Client: The target is tubulin-specific chaperone C, with this sequence: GPGPPLCGFRGAEGQVLELGPDELRQQDVVLAELCSCRVLLRGNPNTLRVSGCRNCTVLCGPVSTSVMVDGCHGCTLALACQQLRTHATRDTQLYTAVVSRTILEGCASIRLAPYSWTYPGIEADFEASGLDLQHCHCDLVDDFNWLVPDQPSPNWSIIRKDEQVTCWD

The starting minibinder is: MRRDDDDEEEEEEEKRFIKFVIRHLKVIKKLLKKKTKKAEKHIPRLLRMLKNRVEWYLEFLRSR

Predicted starting complex, target first:
């Protein structure tokens, strides 16, 4: 029988996958079990979940509420949102603009940088999202597995400026 | 408790949440016993992390 349409992609390998503003507008988007894919989400979803993806690049317009990254390995993600929660993810680069503090749980080798992806119409998507770019961060992080006072977590670092991607084409 | 994919996911998330809470409370308890300025400054960070993990768990439950 009919169920609600799912927004996103599941199980693809070696593909370039795209969704535009009309498909994304305030939708809850799921990217699951992708391998070696390049995903371009040019719009303003309500939420985004990225689960079980390997060796993928995911570039997403501003997300109005939360992003969950779960069980990913070897990925590069460009994400802007209110809350970012990352679980069981390793060897992954996160280019972010996050209003709250980025949460890591069960993560290792996470590399962070400022959000720099752009596309025609992104300004309208940021306005629609309600995200306040003046109060977004990429480097405010709570690592839930590192409770040691006065010592930075060994599970994440900032990408050196000369190593940061600035052209996503 | 049933053992299909949804039940396993809920069981694992519950285990992660409980483990986190117990670990955090143990650290807070140790810091309260130390009673130093450094320990006292660290407690608000731990409480913020606990609050945020509770919110995450509640959102997970609502999505089920």

Consultant: All the structures and binding effects we discuss come from computation, not from measurement.

Client: The first variant changes the binder's Phe20 to Leu, Val27 to Met and Trp56 to Arg. On the target, Phe20 touches Phe144, Val27 touches Leu147, and Trp56 lies across Met68, Arg85, His87, Ile103, Glu105 and Phe144.

Consultant: This is expected to hurt, so the starting design remains the incumbent, our best so far. Leu20 and Met27 keep their predecessors' partners, but Arg56 only touches the target's Arg85 and forms a salt bridge with Glu105. Losing the broad indole ring is a plausible cause, though the substitutions are not separated.

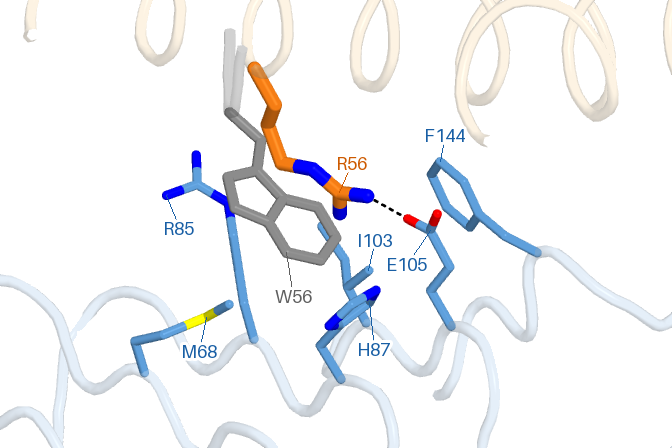
Trp56 to Arg, with the old side chain gray, the new one orange, and target residues including Arg85 and Glu105 blue. Dashes in these pictures mark polar contacts in a single prediction; the text follows the consensus of the predictions, so the two can differ.

Client: What about Asp6 to Ile, early in the first helix and without a lasting target contact?

Consultant: Predicted binding is essentially unchanged, and the incumbent stays. Ile6 also finds no partner, which probably explains the indifference.

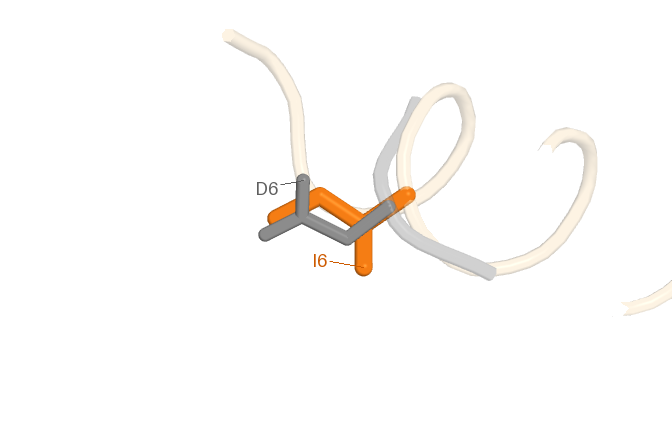
Asp6 to Ile, with no target residue near enough to draw.

Client: In the second helix, take Met49 to Tyr, Asn52 to Asp and Glu59 to Ile. Met49 rests on the target's Asp142 and Phe144, Asn52 grazes those and Ile103, and Glu59 pairs with Arg85.

Consultant: Together they are predicted to diminish binding sharply, and are dropped. No reliable bound arrangement emerges. A bulky tyrosine might crowd the site, and isoleucine cannot make a salt bridge, but these are only guesses.

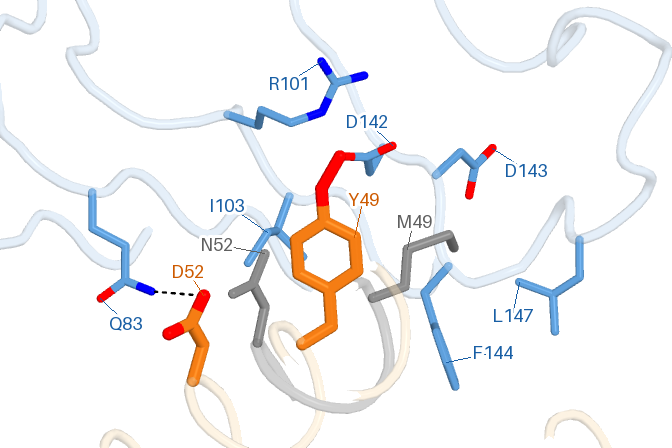
Met49 to Tyr and Asn52 to Asp near the target's Ile103, Asp142 and Phe144.

Client: And Phe20 to Thr alone, replacing the ring that meets the target's Phe144?

Consultant: It is expected to make little difference, so it is set aside. Thr20 still touches Phe144 and adds a hydrogen bond to the target's Glu105, perhaps compensating for its smaller surface.

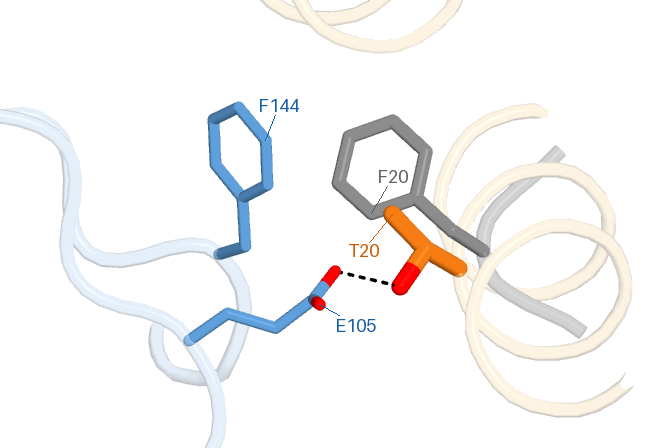
Phe20 to Thr beside the target's Glu105 and Phe144.

Client: Consider His42 to Arg, Leu46 to Lys and Arg48 to Ile. His42 touches the target's Pro149 and hydrogen-bonds to the Leu147 backbone. Leu46 leans on Leu147, and Arg48 pairs with Asp142 while lying against the like-charged Arg101.

Consultant: The set is expected to hurt badly, and we keep the incumbent. The modelled placement is too uncertain to read contacts from. Putting charged lysine against the target's nonpolar Leu147 is one possible reason.

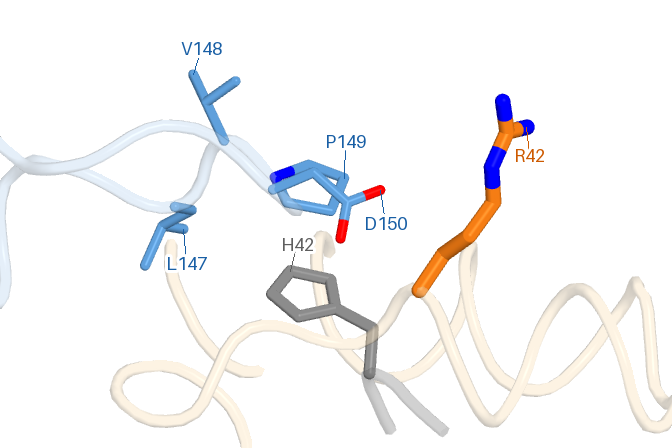
His42 to Arg, overlaid on the incumbent's pose, by the target's loop from Leu147 to Asp150.

Client: How about Val27 to Met, Leu46 to Asp and Glu55 to Gln? Val27 and Leu46 both contact the target's Leu147, while Glu55 only brushes Arg85.

Consultant: This variant is predicted to diminish binding greatly and is discarded. Met27 still reaches Leu147, but Asp46 and Gln55 hold no steady contact. Both variants that put a charge at position 46 fare poorly, suggesting that it needs a hydrophobic side chain, although neither isolates that change.

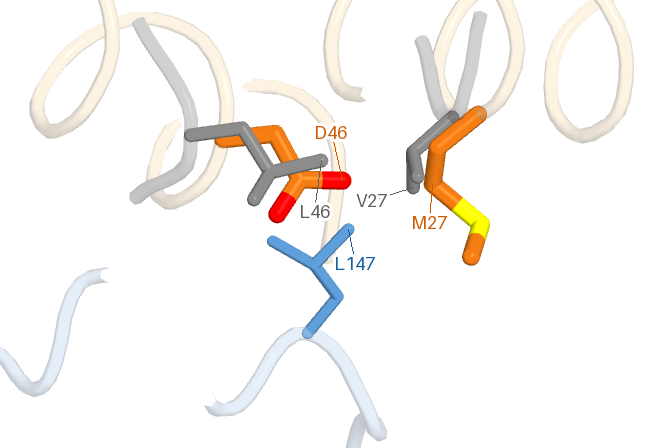
Val27 to Met and Leu46 to Asp around the target's Leu147.

Client: Suppose we combine Met1 to Lys, Phe20 to Thr and Asn52 to Glu. Met1 has no stable partner, Phe20 sits against the target's Phe144, and Asn52 skims Ile103, Asp142 and Phe144.

Consultant: That is expected to help, and it becomes the incumbent. Thr20 again hydrogen-bonds to the target's Glu105, and the binder's Arg16 gains a salt bridge to Asp70. Yet Thr20 alone is neutral, Lys1 stays free, and Glu52 sits near the like-charged Asp142, so the contacts leave the gain partly unexplained.

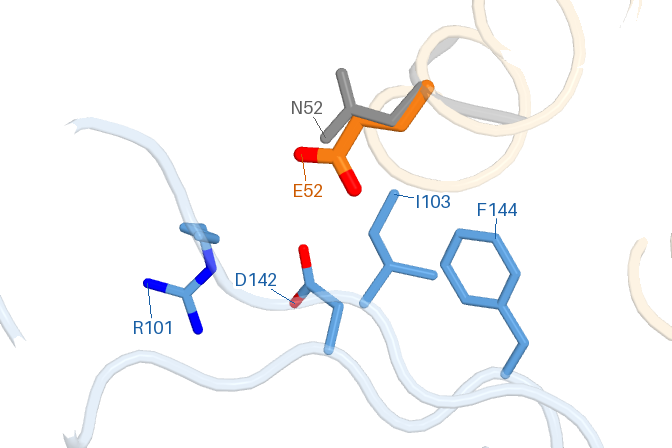
Asn52 to Glu near the target's Arg101, Ile103, Asp142 and Phe144.

Client: From there, what about Glu14 to Leu, Val27 to Ala and Glu59 to Asp? Glu14 makes no regular contact, Val27 meets the target's Leu147, and Glu59 now hydrogen-bonds to Ser66 besides pairing with Arg85.

Consultant: The combination is predicted to boost binding, and all three carry forward. Ala27 still touches Leu147, Asp59 keeps the salt bridge but loses Ser66, and Leu14 has no partner. Shorter side chains may fit more comfortably, and leucine and alanine suit helices, but none can be credited individually.

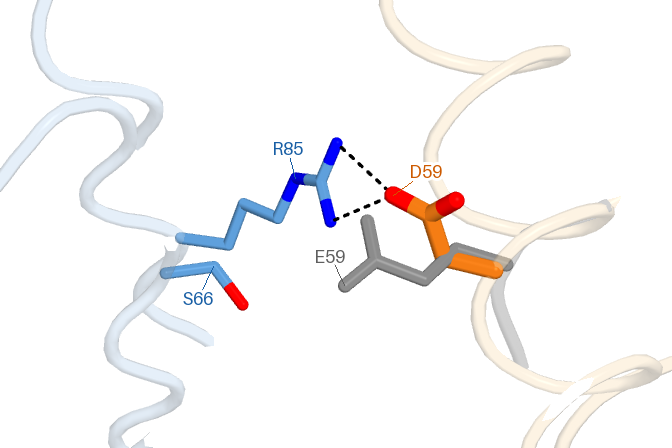
Glu59 to Asp with the target's Ser66 and Arg85.

Client: Next come Thr20 to Ile, His24 to Phe and Arg62 to Glu. Thr20 engages the target's Glu105 and Phe144, His24 touches Phe144 and Leu147, and Arg62 is unengaged.

Consultant: Predicted binding stays about level, so the incumbent holds. Ile20 and Phe24 preserve the nonpolar contacts, while the Glu105 hydrogen bond and the binder's Arg16 salt bridge disappear. Those polar links seem dispensable in this combination.

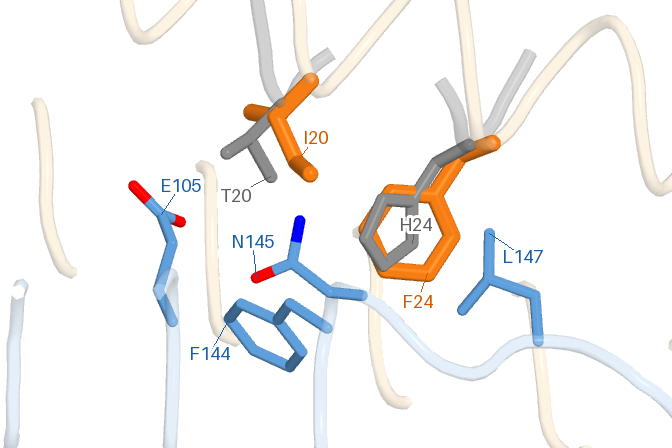
Thr20 to Ile and His24 to Phe near the target's Glu105, Phe144 and Leu147.

Client: What happens with His42 to Asn, Arg45 to Asn and Trp56 to Tyr? His42 now contacts the target's Pro149 and Asp150, Arg45 grazes Asp142 and Leu147, and Trp56 covers Met68, Arg85, His87, Ile103 and Glu105.

Consultant: These are expected to hurt considerably and are not kept. Asn42 retains the histidine's partners and Asn45 brushes Pro149, but Tyr56 touches only Arg85. Its smaller ring probably covers too little of the target's strands.

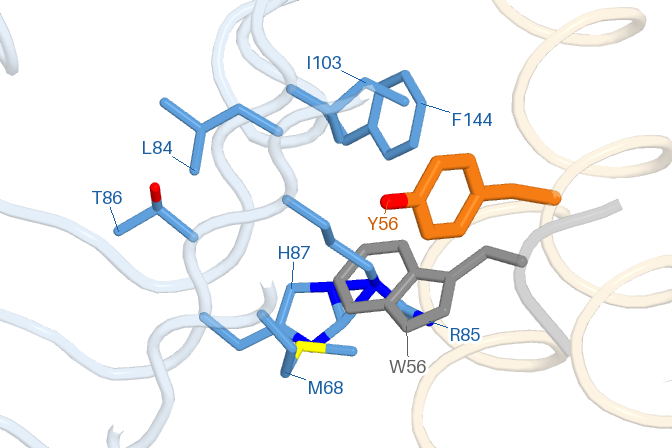
Trp56 to Tyr among target residues including Met68, Arg85, His87 and Ile103.

Client: And Arg23 to Gln? The arginine hydrogen-bonds to the target's Phe144 backbone and lies along Asn145 and Leu147.

Consultant: No appreciable change is predicted, and arginine stays. Gln23 trades those contacts for a hydrogen bond to Asn145, so a positive charge appears unnecessary here.

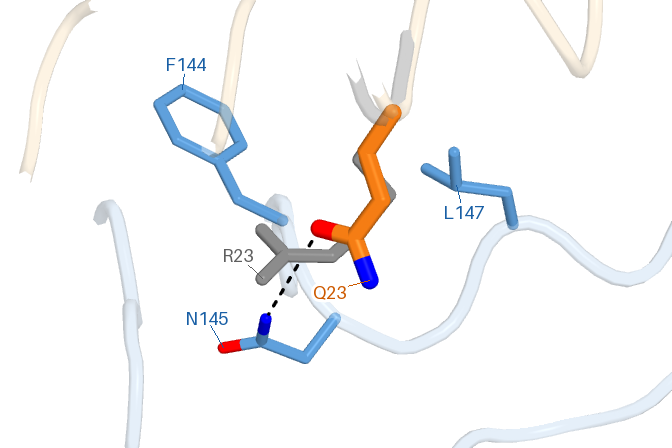
Arg23 to Gln beside the target's Phe144, Asn145 and Leu147.

Client: Take Arg16 to Phe, Arg53 to Tyr and Arg64 to Leu. Arg16 pairs with the target's Asp70 and hydrogen-bonds to His87. Arg53 pairs with Glu105 and rests on Phe144, while Arg64 has no fixed partner.

Consultant: They are predicted to diminish binding substantially, leaving the incumbent in place. The binder shifts: Phe16 touches His87, Tyr53 hydrogen-bonds to Arg85 and Glu105, and the Leu64 backbone bonds to the target's Gly1. Both salt bridges are gone, and the new contacts apparently cannot replace that charge matching.

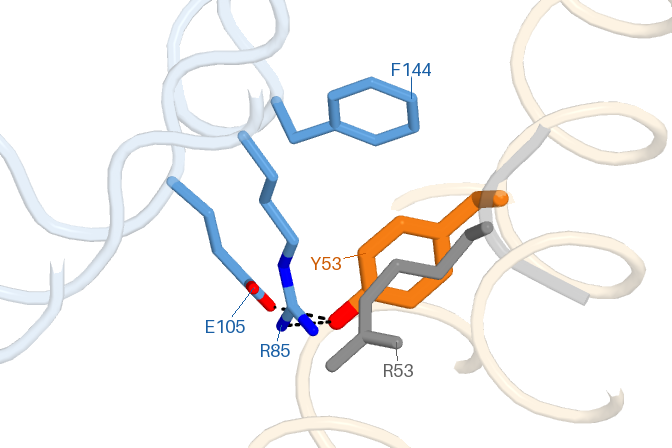
Arg53 to Tyr with the target's Arg85, Glu105 and Phe144.

Client: What of Arg53 to Ile, Glu55 to Gln and Trp56 to Tyr? Arg53 contacts the target's Glu105 and Phe144, Glu55 skims Arg85, and Trp56 spans the patch from Met68 to Glu105.

Consultant: This is expected to hurt a great deal, so nothing carries forward. Ile53 keeps only Phe144, Gln55 has no steady partner, and Tyr56 holds Met68, Arg85 and His87 but misses Ile103 and Glu105. The lost salt bridge and reduced ring coverage could both contribute.

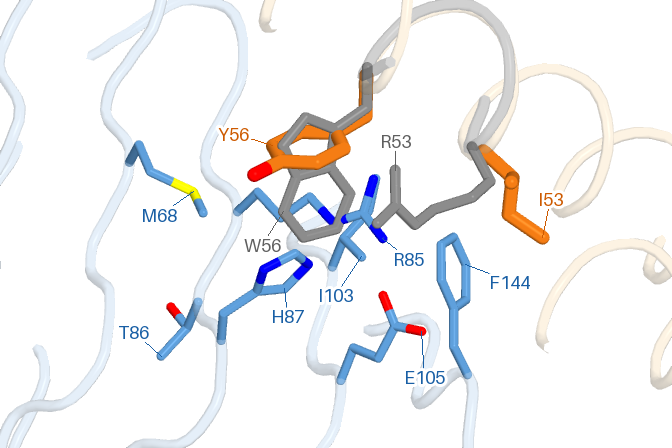
Trp56 to Tyr and Arg53 to Ile against target residues including Arg85, Ile103, Glu105 and Phe144.

Client: How does His24 to Ile fare by itself? The histidine touches the target's Phe144 and Leu147.

Consultant: It is predicted to boost binding, giving a new incumbent. Ile24 only grazes Leu147, but the binder's Met49 now reaches that residue too, while its Lys38 lets go of the target's Asp150. A compact nonpolar side chain may let the helices settle better around Leu147, though the contacts do not establish this.

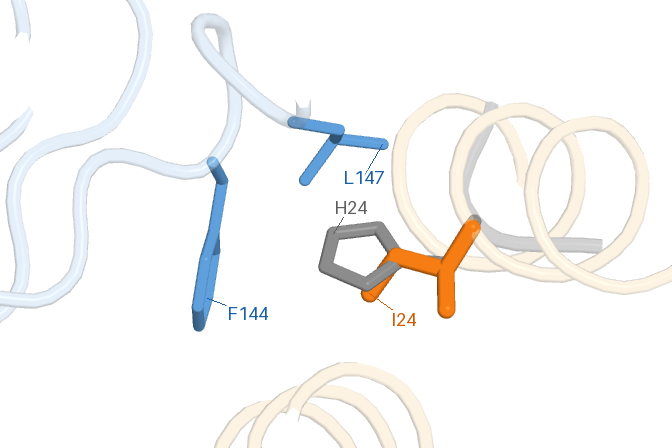
His24 to Ile near the target's Phe144 and Leu147.

Client: And Arg48 to Met, where the arginine pairs with the target's Asp142 but abuts the positive Arg101?

Consultant: The expected effect is negligible, so Arg48 remains. Met48 makes no lasting contact, and the binder's Arg45 takes over the Asp142 salt bridge. That handover, with relief from repulsion, may offset the loss.

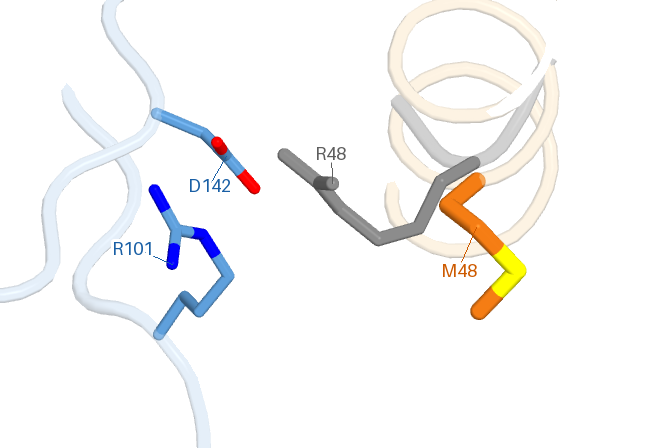
Arg48 to Met by the target's Arg101 and Asp142.

Client: What about Asp5 to Glu, at a position with no consistent target contact?

Consultant: It is expected neither to help nor to hurt, and is not adopted. Glu5 keeps the same charge and is equally unengaged.

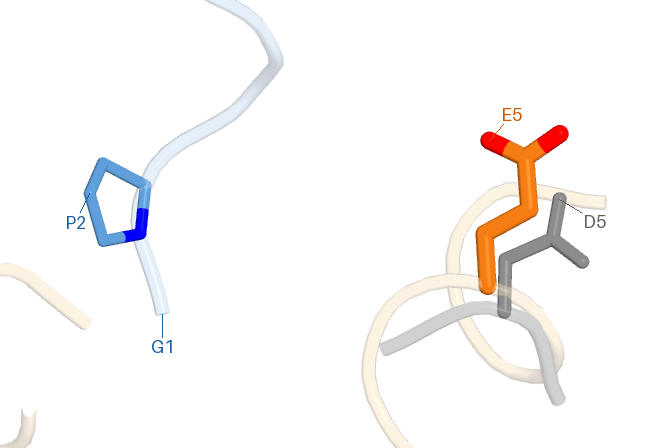
Asp5 to Glu near the target's Gly1 and Pro2.

Client: Suppose Asp5 to Glu comes with Lys41 to Arg and Glu52 to Ser. Neither Asp5 nor Lys41 holds on to the target, and Glu52 lies near its like-charged Asp142.

Consultant: Predicted binding hardly moves, and the incumbent stands. Arg41 gains a salt bridge to the target's Asp150, and Ser52 removes the charge conflict while brushing Ile103, Asp142 and Phe144. These peripheral charges may be too exposed to water to matter much.

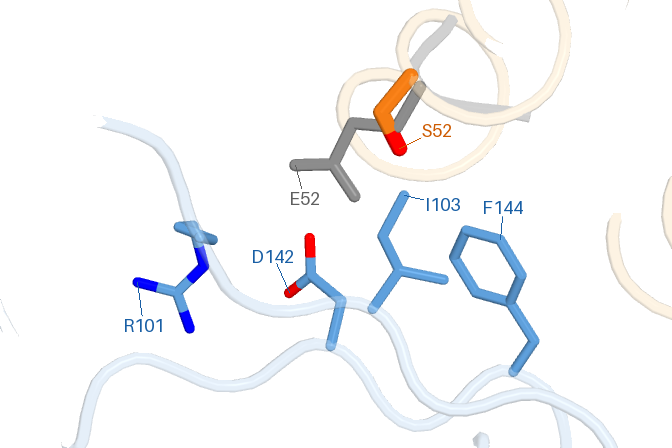
Glu52 to Ser near the target's Arg101, Ile103, Asp142 and Phe144.

Client: Then consider Arg2 to Trp, Thr20 to Asn and Trp56 to Tyr. Arg2 grazes the target's Pro2 and Gly3, Thr20 contacts Glu105 and Phe144, and Trp56 covers its strand patch plus Phe144.

Consultant: The variant is predicted to diminish binding severely and is dropped. Trp2 finds no partner and Asn20 keeps the threonine's contacts, but Tyr56 retains only Met68 and Arg85. Every variant with Tyr56 fares badly, which points to the lost tryptophan, although other substitutions always accompany it.

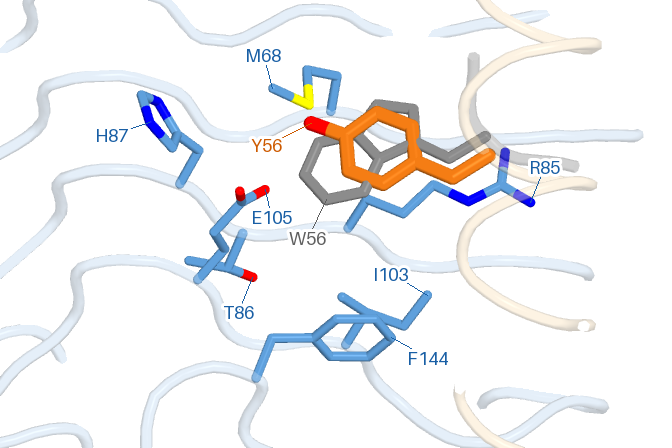
Trp56 to Tyr with target residues including Met68, Arg85, His87 and Phe144.

Client: Which design is best overall?

Consultant: The incumbent carrying Met1 to Lys, Glu14 to Leu, Phe20 to Thr, His24 to Ile, Val27 to Ala, Asn52 to Glu and Glu59 to Asp. It is predicted to bind far better than the start, with a confidently modelled interface. Its sequence is: KRRDDDDEEEEEELKRFIKTVIRILKAIKKLLKKKTKKAEKHIPRLLRMLKERVEWYLDFLRSR

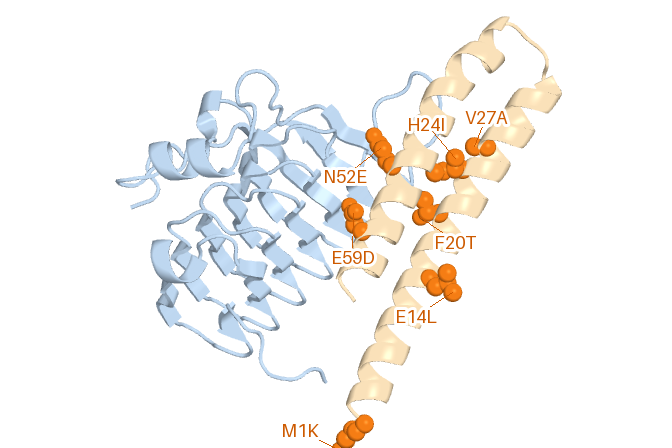
The final complex, with the target pale blue, the binder pale orange, and side chains that differ from the start as orange spheres.

Client: So what does this target want from a binder?

Consultant: The predictions favor tryptophan at binder position 56, spread over the target's Met68, Arg85, His87, Ile103, Glu105 and Phe144. They favor nonpolar residues around the target's Phe144 and Leu147, namely Leu46 and Met49, with compact Ile24 and Ala27. Complementary charges flank these: the binder's Arg16 and Arg53 meet Asp70 and Glu105, and an acid at 59 meets Arg85. Binder positions 5, 6, 20, 23 and 48 tolerate the single changes tried.

The predictions argue against replacing Trp56, putting a charge at 46, or swapping Arg53 for an uncharged residue, though each warning rests on combined substitutions. An extra salt bridge at the rim brings no evident predicted gain.